Engineer: A loop tyrosine stands beside the strands that form this site on our target, an ASCH domain-containing protein from Vibrio.

Target sequence: MNTTLQTPKLHNVKIKPEYLNAVVDGKKNFEIRKNDRGYRVGDRVRMSDGDRFVIVRIKYITDYAQTDNHIVFSFDWIQGGIEQIRKQDEAPKMGADSSMKAFVLCQDCLKVMHYTHERHNEDEFCTCGGQLCGCDDCQSEAAKRVVSGAKVFV

Starting minibinder: QRRLSSREEEFVIQLAEQLNRILQNGGDSPLSPEEIEWFNRLYEQMPEEMREFLRERGIPERFSFRRRR

Folding the sequences together gives this model.
């Protein structure tokens, strides 16, 4: 039981594309950062290279043997996606997101489609005939595919 | 420097093993040059028992990635 009384923070950081690729590939599950943001276990970190982003959750932090202002934290993957082209965004619905689902993933051909609440399209079939799935693991896999360049179908 | 907890030891070991695997394969560093330098300073400050542990696994006590071709 390690729940705090404080709401976890979301930290936005920049990352070069090659290091983002390493995160997506599973080769980099940690970050070494100047601790100017108050990183804590349970916080989320959104890493963006300008074209793509990933969001991870900090699972462990240490300041062992650090020089001033640096920490090392490890993390678990949560989600990822493509940055919006339209300028930004106004992140128009950040706080209004009611659903955790963004995608459904075909279990046969691995096509990624947008989740549609109105149709509950996770109960439908892909055009290839495969079963669509929107569970947490499939959300994670779909997001990794999108960050790696997969098209998202409607 | 304070003594490492068991969790810190596992984290440091996993990090060192990851970097060693990439180095042995001749791959580009997954970390920036600044991050590598910072991690090497971490190595310099590890307790002796941790240094022995890593040596037994064949992991270098310092990481250096050559310039890219």
């Amino acid at each position: 039981m390690n729940t705090t009384l404080q709401t976890p923070k979301l930290h936005n950081v920049k990352i070069k594309p090659e290091y983002l690729n390493a995160v997506v590939d599973g080769k980099k599950n940690f970050e070494i950062r100047k601790n100017d943001r108050g990183y804590r276990v349970g916080d989320r970190v959104r890493m963006s290279d300008g074209d793509r982003f990933v969001i991870v959750r900090i699972k462990y932090i240490t300041d062992y043997a650090q020089t001033d202002n640096h920490i090392v934290f490890s993390f678990d993957w949560i989600q990822g996606g493509i940055e919006q082209i339209r300028k930004q965004d106004e992140a128009p619905k950040m706080g209004a997101d009611s659903s955790m689902k963004a995608f459904v993933l075909c279990q046969d051909c691995l096509k990624v489609m947008h989740y549609t609440h109105e149709r509950h399209n996770e109960d439908e079939f892909c055009t290839c005939g495969g079963q669509l799935c929107g569970c947490d693991d499939c959300q994670s896999e779909a997001a990794k595919r999108v960050v790696s360049g997969a098209k998202v179908f409607v | 420097q304070r003594r490492l907890s068991s969790r810190e030891e596992e984290f440091v070991i996993q990090l060192a093993e990851q970097l060693n695997r990439i180095l042995q394969n001749g791959g580009d560093s997954p970390l920036s040059p600044e991050e590598i330098e910072w991690f090497n300073r971490l190595y310099e400050q590890m307790p002796e028992e941790m240094r022995e542990f890593l040596r037994e696994r064949g992991i270098p006590e310092r990481f250096s990635f050559r310039r890219r071709r």

How do they meet?

Analyst: Two binder helices lie across that tyrosine, Y64, and the target's strand residues F30, I32, Y60 and V72. Every structure and effect on binding here comes from computation, with nothing measured. Each design is compared with the template, the best binder so far.

Engineer: What does Q1L/E35A do?

Analyst: Q1 has no steady contact, while E35 in the second helix forms a salt bridge with target K28 and packs on I32. The pair is predicted to diminish binding. No reliable pose emerges, possibly because alanine cannot pair with the lysine.

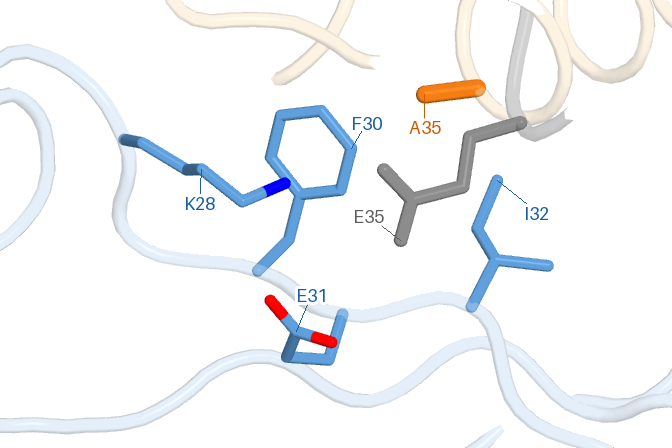
E35A near target K28, F30, E31 and I32, with the old side chain gray, the new orange and the target blue. In every panel, a dashed line is a polar contact in that particular model; a bond that most other predictions lack is treated as absent in the text.

Engineer: And E8Y/E35F/R68Q?

Analyst: E8 in the first helix packs on target Y60 and hydrogen-bonds to T62, E35 pairs with K28, and R68 grazes target E18. These changes are predicted to diminish binding. The placement becomes uncertain, perhaps because aromatic rings replace acids that had polar partners.

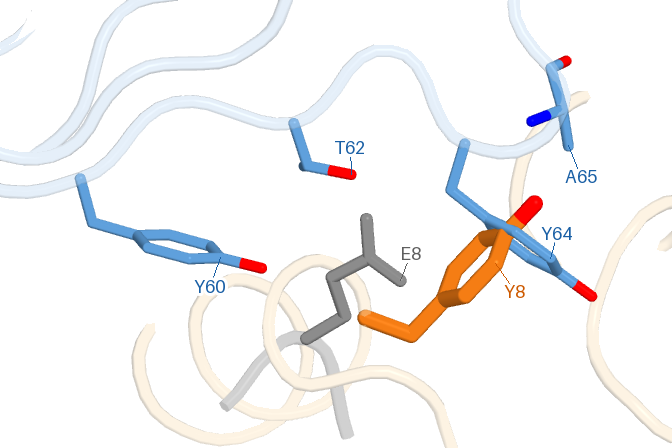
E8Y overlaid on the template's pose, near target Y60, T62 and Y64.

Engineer: What about R2Y/L4F, in the opening loop?

Analyst: R2 forms a salt bridge with target D63, and L4 rests on Y64. The prediction is diminished binding. No dependable pose remains, and either the lost charge or the added bulk could be responsible.

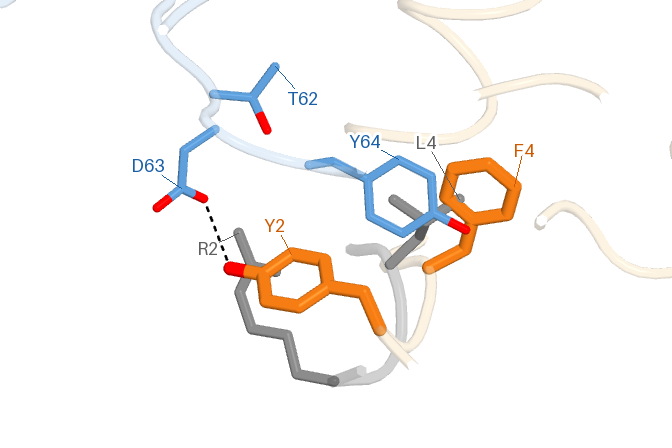
R2Y/L4F beside target T62, D63 and Y64.

Engineer: How does E8K/M46P fare?

Analyst: E8 bonds to target T62 but lies near the like-charged D63, and loop residue M46 brushes Y64. Binding is predicted to diminish. The pose is unresolved. Lysine might suit D63, but it cannot accept a hydrogen bond, and proline may distort the loop.

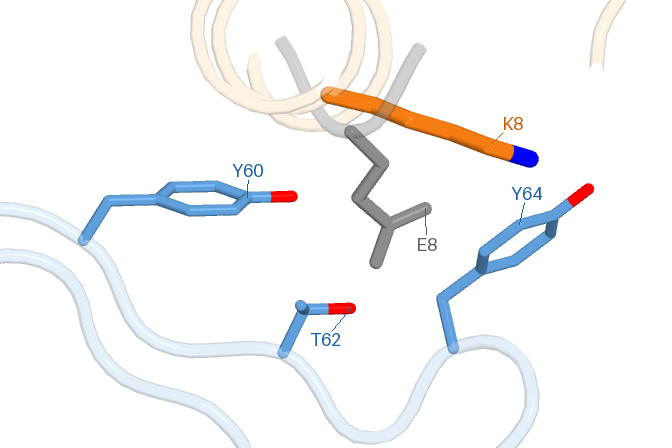
E8K near target Y60, T62 and Y64.

Engineer: And F11M/L31I?

Analyst: F11 in the first helix covers target F30, Y60, T62, V72 and S74, while loop residue L31 packs on K28 and F30. The combination is predicted to diminish binding. Both replacements are hydrophobic, so shape may matter, though no trustworthy pose shows how.

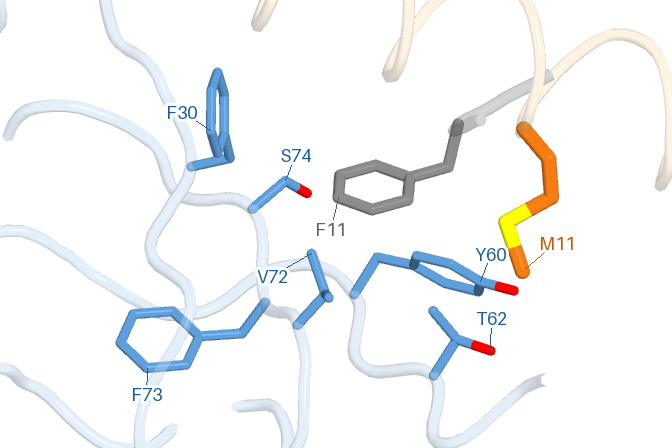
F11M overlaid on the template's pose, among target F30, Y60, T62, V72 and S74.

Engineer: What happens with P30A/L42A?

Analyst: Loop residue P30 skims target Y19, A22 and K28, and L42 in the second helix packs on Y64. This design is predicted to boost binding and becomes the template. A30 makes a backbone hydrogen bond to target K28, A42 still meets Y64, and binder Q18 gains bonds to target N29. A freer loop and a smaller side chain may let the binder settle closer.

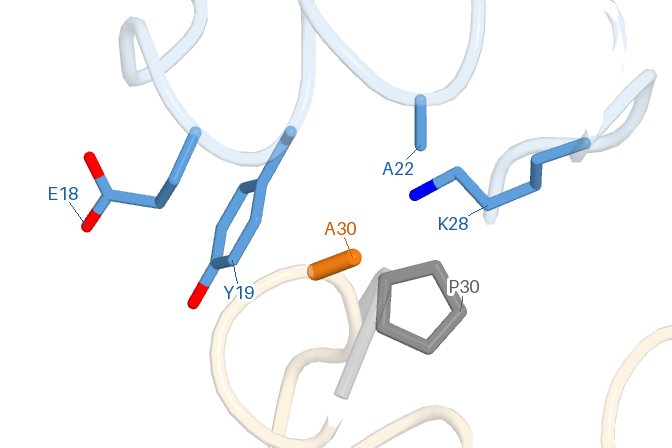
P30A near target E18, Y19, A22 and K28.

Engineer: Then S29T/Q45F?

Analyst: Loop residue S29 hardly reaches target E18 and Y19, and Q45 in the second helix packs on A65. Together they are predicted to diminish binding. F45 adds packing and a backbone bond to target Y64, so the contacts leave this unexplained.

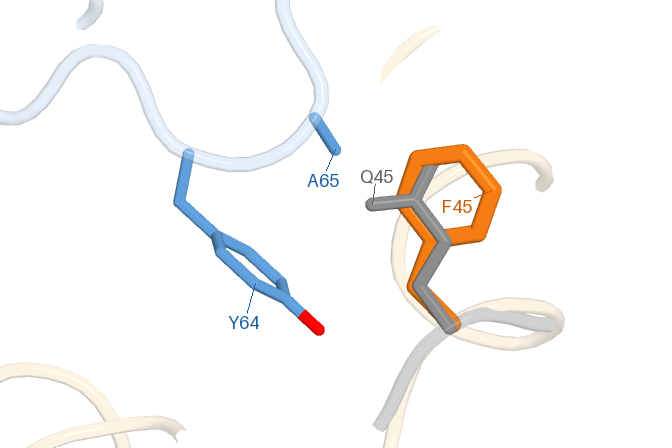
Q45F beside target Y64 and A65.

Engineer: What about E8D/D28R/A42L?

Analyst: E8 engages target Y60 and T62, loop residue D28 has no regular partner, and A42 meets Y64. Predicted binding diminishes. D8 bonds to both Y60 and T62, but binder M46 loses its backbone bond to Y64. The restored leucine may hold that end away.

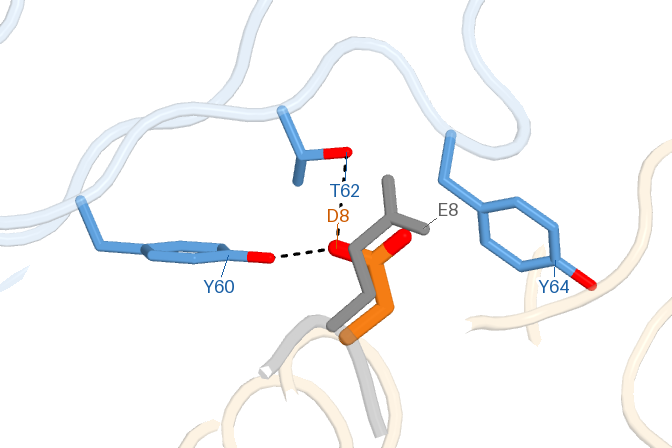
E8D near target Y60, T62 and Y64.

Engineer: And L4Y/R7L?

Analyst: L4 lies on target Y64, and R7 in the first helix on Y60. The changes are predicted to diminish binding. Both contacts survive, but binder E8 stops packing on Y60 and M46 loses its bond to Y64, suggesting a disturbed fit nearby.

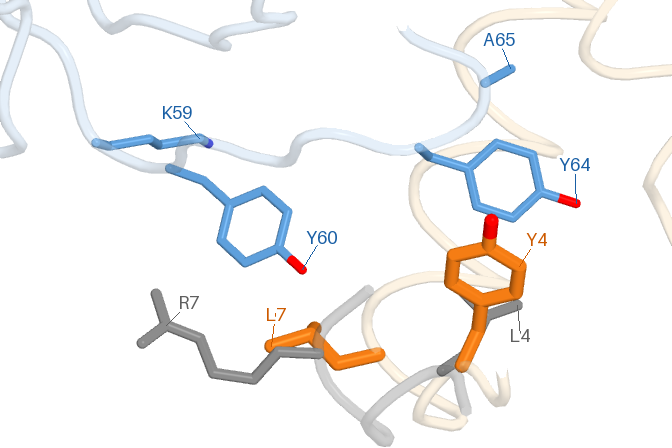
L4Y/R7L near target K59, Y60, Y64 and A65.

Engineer: What does V12E/P33D do?

Analyst: V12 in the first helix packs on target Y64, and P33 at the start of the second grazes Y19. This is predicted to diminish binding sharply. No credible pose results, possibly because burying a charge against the tyrosine is costly.

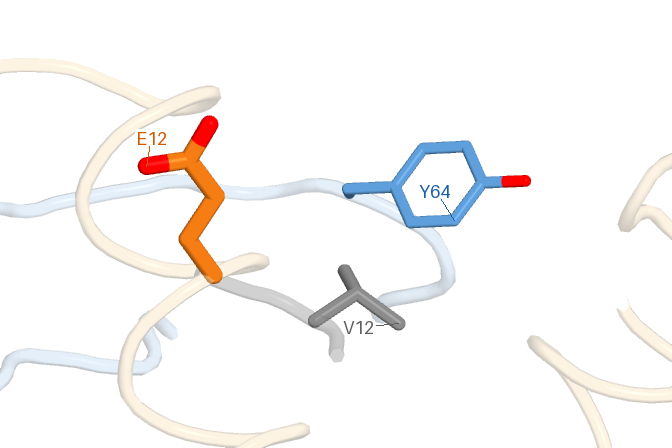
V12E overlaid on the template's pose, beside target Y64.

Engineer: And S5T/L15I?

Analyst: Loop residue S5 brushes target Y60, and L15 in the first helix packs on F30. Predicted binding is essentially unchanged, so the template stays. The similar replacements keep the same partners.

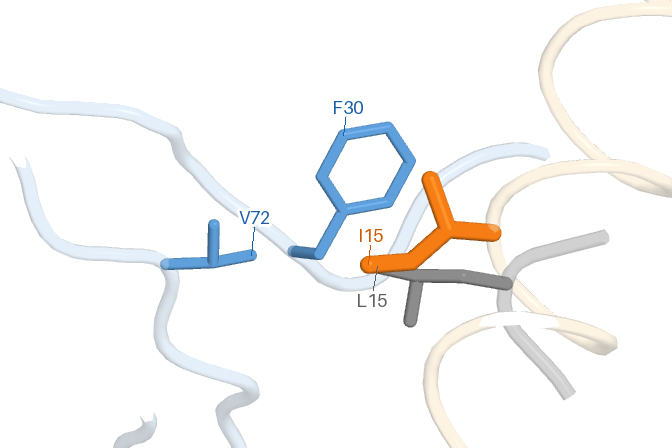
L15I near target F30 and V72.

Engineer: How about E8N/F11P/A42S?

Analyst: E8 bonds to target T62, F11 covers the strands around Y60 and V72, and A42 meets Y64. The set is predicted to diminish binding greatly. The pose cannot be trusted. Proline within a helix is the likeliest cause, since it breaks backbone hydrogen bonding.

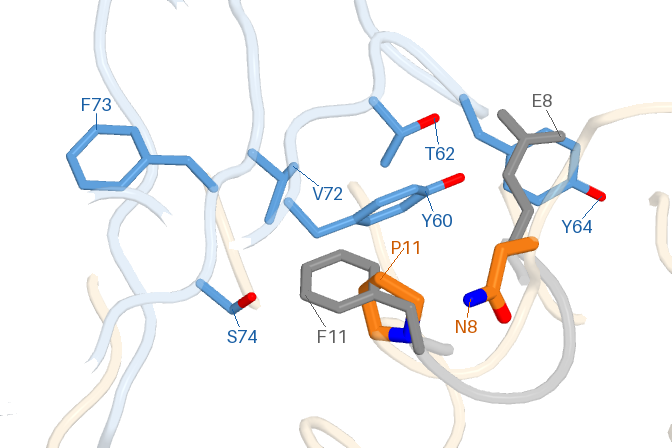
F11P/E8N overlaid on the template's pose, near target Y60, T62, Y64 and V72.

Engineer: What comes of L15V/W38F?

Analyst: L15 sits on target F30. W38 in the second helix packs on I32, A65, Q66 and V72 and bonds to the Y64 backbone. The pair is predicted to boost binding greatly and is carried forward. V15 keeps F30, while F38 gives up the hydrogen bond and packs on target I32, Y64, A65 and V72. Smaller hydrophobic groups may seat both helices better.

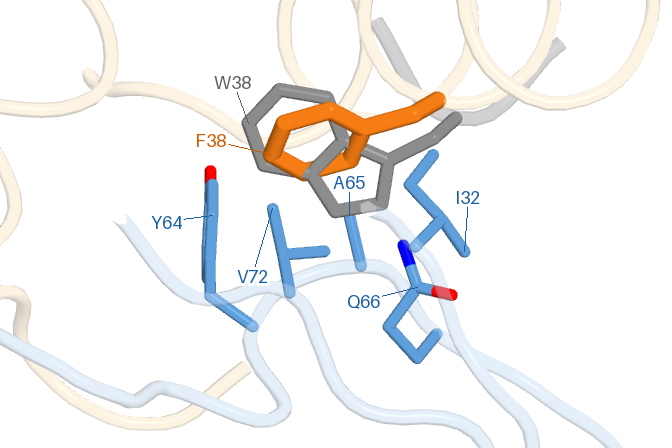
W38F among target I32, Y64, A65, Q66 and V72.

Engineer: And E35F/M46Y?

Analyst: E35 pairs with target K28, and M46 makes a backbone bond to Y64. Binding is predicted to diminish steeply. There is no reliable pose, as with earlier designs lacking an acid at 35, which points toward the salt bridge without isolating it.

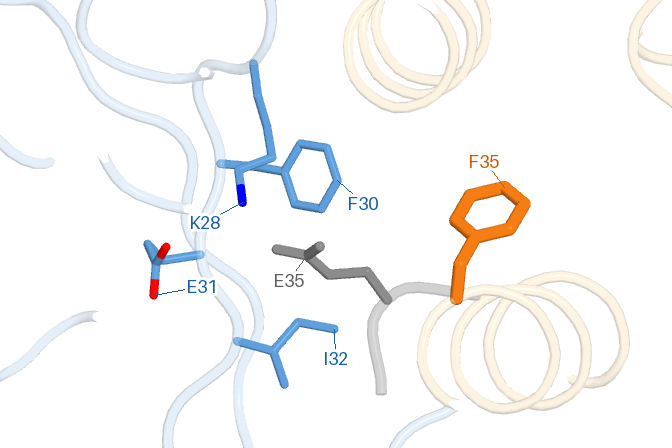
E35F overlaid on the template's pose, near target K28, F30, E31 and I32.

Engineer: What about F11L/E34L/E35D?

Analyst: F11 spans the target's strands, E34 in the second helix just reaches I32, and E35 pairs with K28 but lies near the acidic target E31. These are predicted to boost binding, giving a new template. L11 keeps target Y60 and V72, L34 packs on I32, and D35 retains the salt bridge away from E31. Less repulsion and new hydrophobic packing may both contribute.

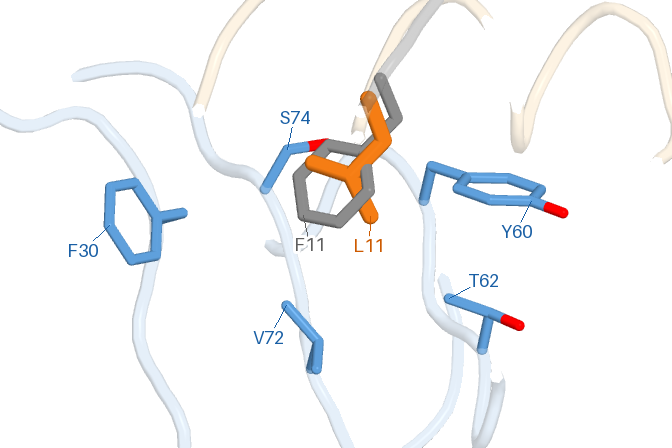
F11L among target F30, Y60, T62, V72 and S74.

Engineer: Then E8D/L31Y/L34F?

Analyst: E8 engages target Y60 and T62, L31 now only skims Y19 and K28, and L34 packs on I32. The prediction is greatly diminished binding. D8 still hydrogen-bonds, Y31 reaches target K27, K28 and F30, and F34 adds H70, but binder A42 and M46 lose their backbone bonds to Y64. The larger rings may tilt the binder.

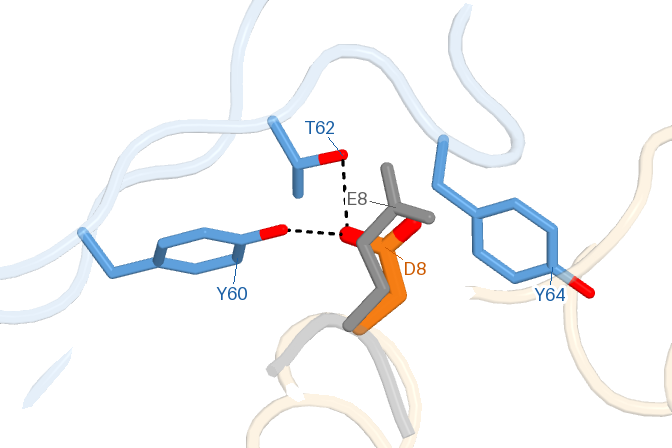
E8D beside target Y60, T62 and Y64.

Engineer: And E52R/P60A?

Analyst: Neither binder residue, E52 in the third helix or P60 in a loop, steadily touches the target. The changes are predicted to diminish binding. Their replacements make no steady contact either, yet binder Q14 and A42 lose bonds to target N29 and Y64, suggesting an indirect effect through the fold.

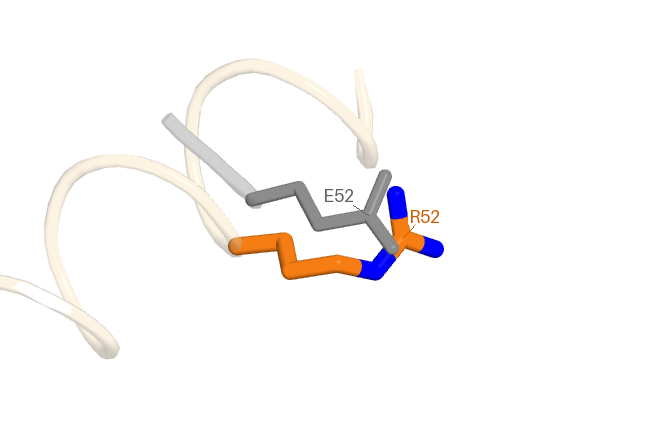
E52R, with no target residue close enough to draw.

Engineer: What does L4I/N25R do?

Analyst: L4 packs on target Y64, while N25 in the first helix has no regular partner. This design is predicted to diminish binding substantially. I4 leaves Y64, the pose shifts, and bonds to target K59, Y60 and Y64 disappear. Isoleucine's earlier branching may fit poorly, though R25 could contribute.

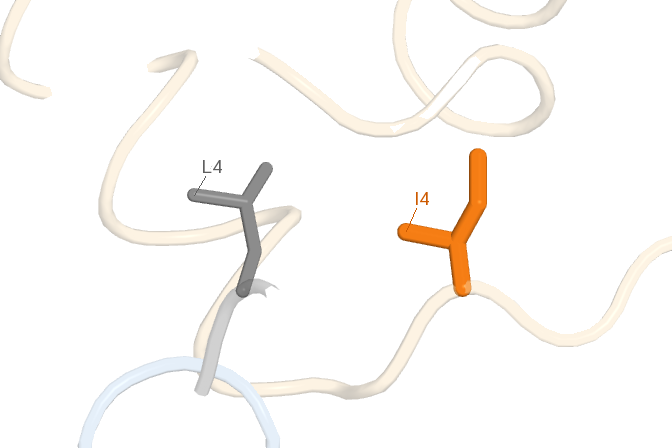
L4I with the old binder overlaid on the new pose and no target residue close enough to draw.

Engineer: And D35E/F38V?

Analyst: D35 pairs with target K28, and F38 packs on I32, Y64, A65 and V72. Predicted binding diminishes markedly. E35 keeps the bridge but approaches target E31 again, and V38 keeps I32 while trading the rest for Q66 and H70. Valine is probably too small for that space.

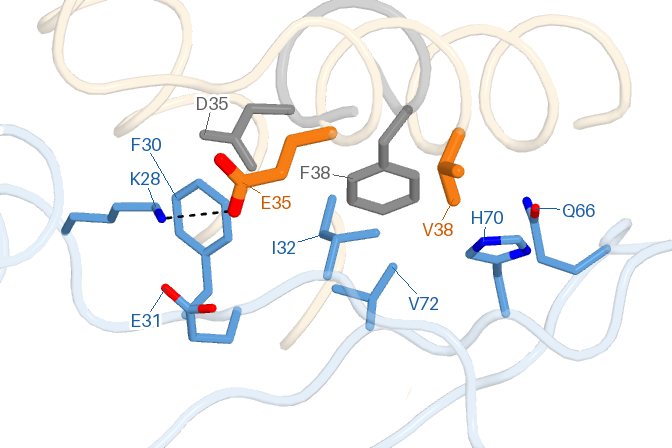
D35E/F38V near target K28, E31, I32, Q66, H70 and V72.

Engineer: Which design is best overall?

Analyst: The one carrying F11L/L15V/P30A/E34L/E35D/W38F/L42A. It is predicted to boost binding greatly over the start, with a confidently modelled interface.

Final sequence: QRRLSSREEELVIQVAEQLNRILQNGGDSALSPLDIEFFNRAYEQMPEEMREFLRERGIPERFSFRRRR

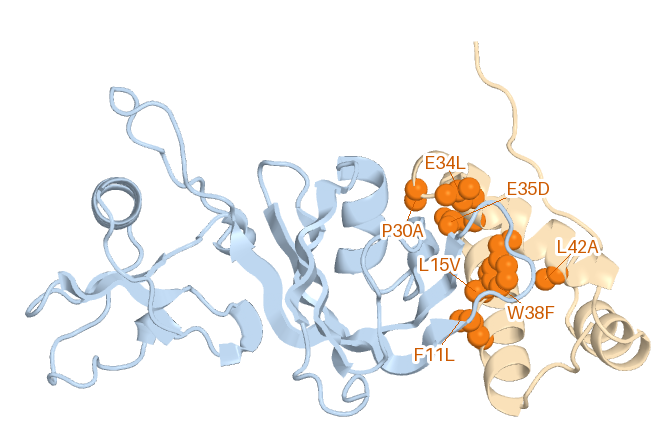
The final complex, with the target pale blue, the binder pale orange and side chains that differ from the start as orange spheres.

Engineer: So what does this target want?

Analyst: The predictions favor moderately sized hydrophobic groups on the binder: leucine at 11 against target Y60 and V72, valine at 15 on F30, leucine at 34 on I32, and phenylalanine at 38 between I32 and Y64. Around target Y64, they favor binder L4, V12 and a small A42, with backbone bonds from 42 and 46. The preferred polar pairs are binder D35 with target K28, E8 with T62 and R2 with D63, alongside alanine at binder position 30.

They disfavor losing the acid at 35, a charge at 12, proline at 11, valine at 38 and extra aromatic bulk at the edges. Because the changes come in groups, each single preference remains an inference.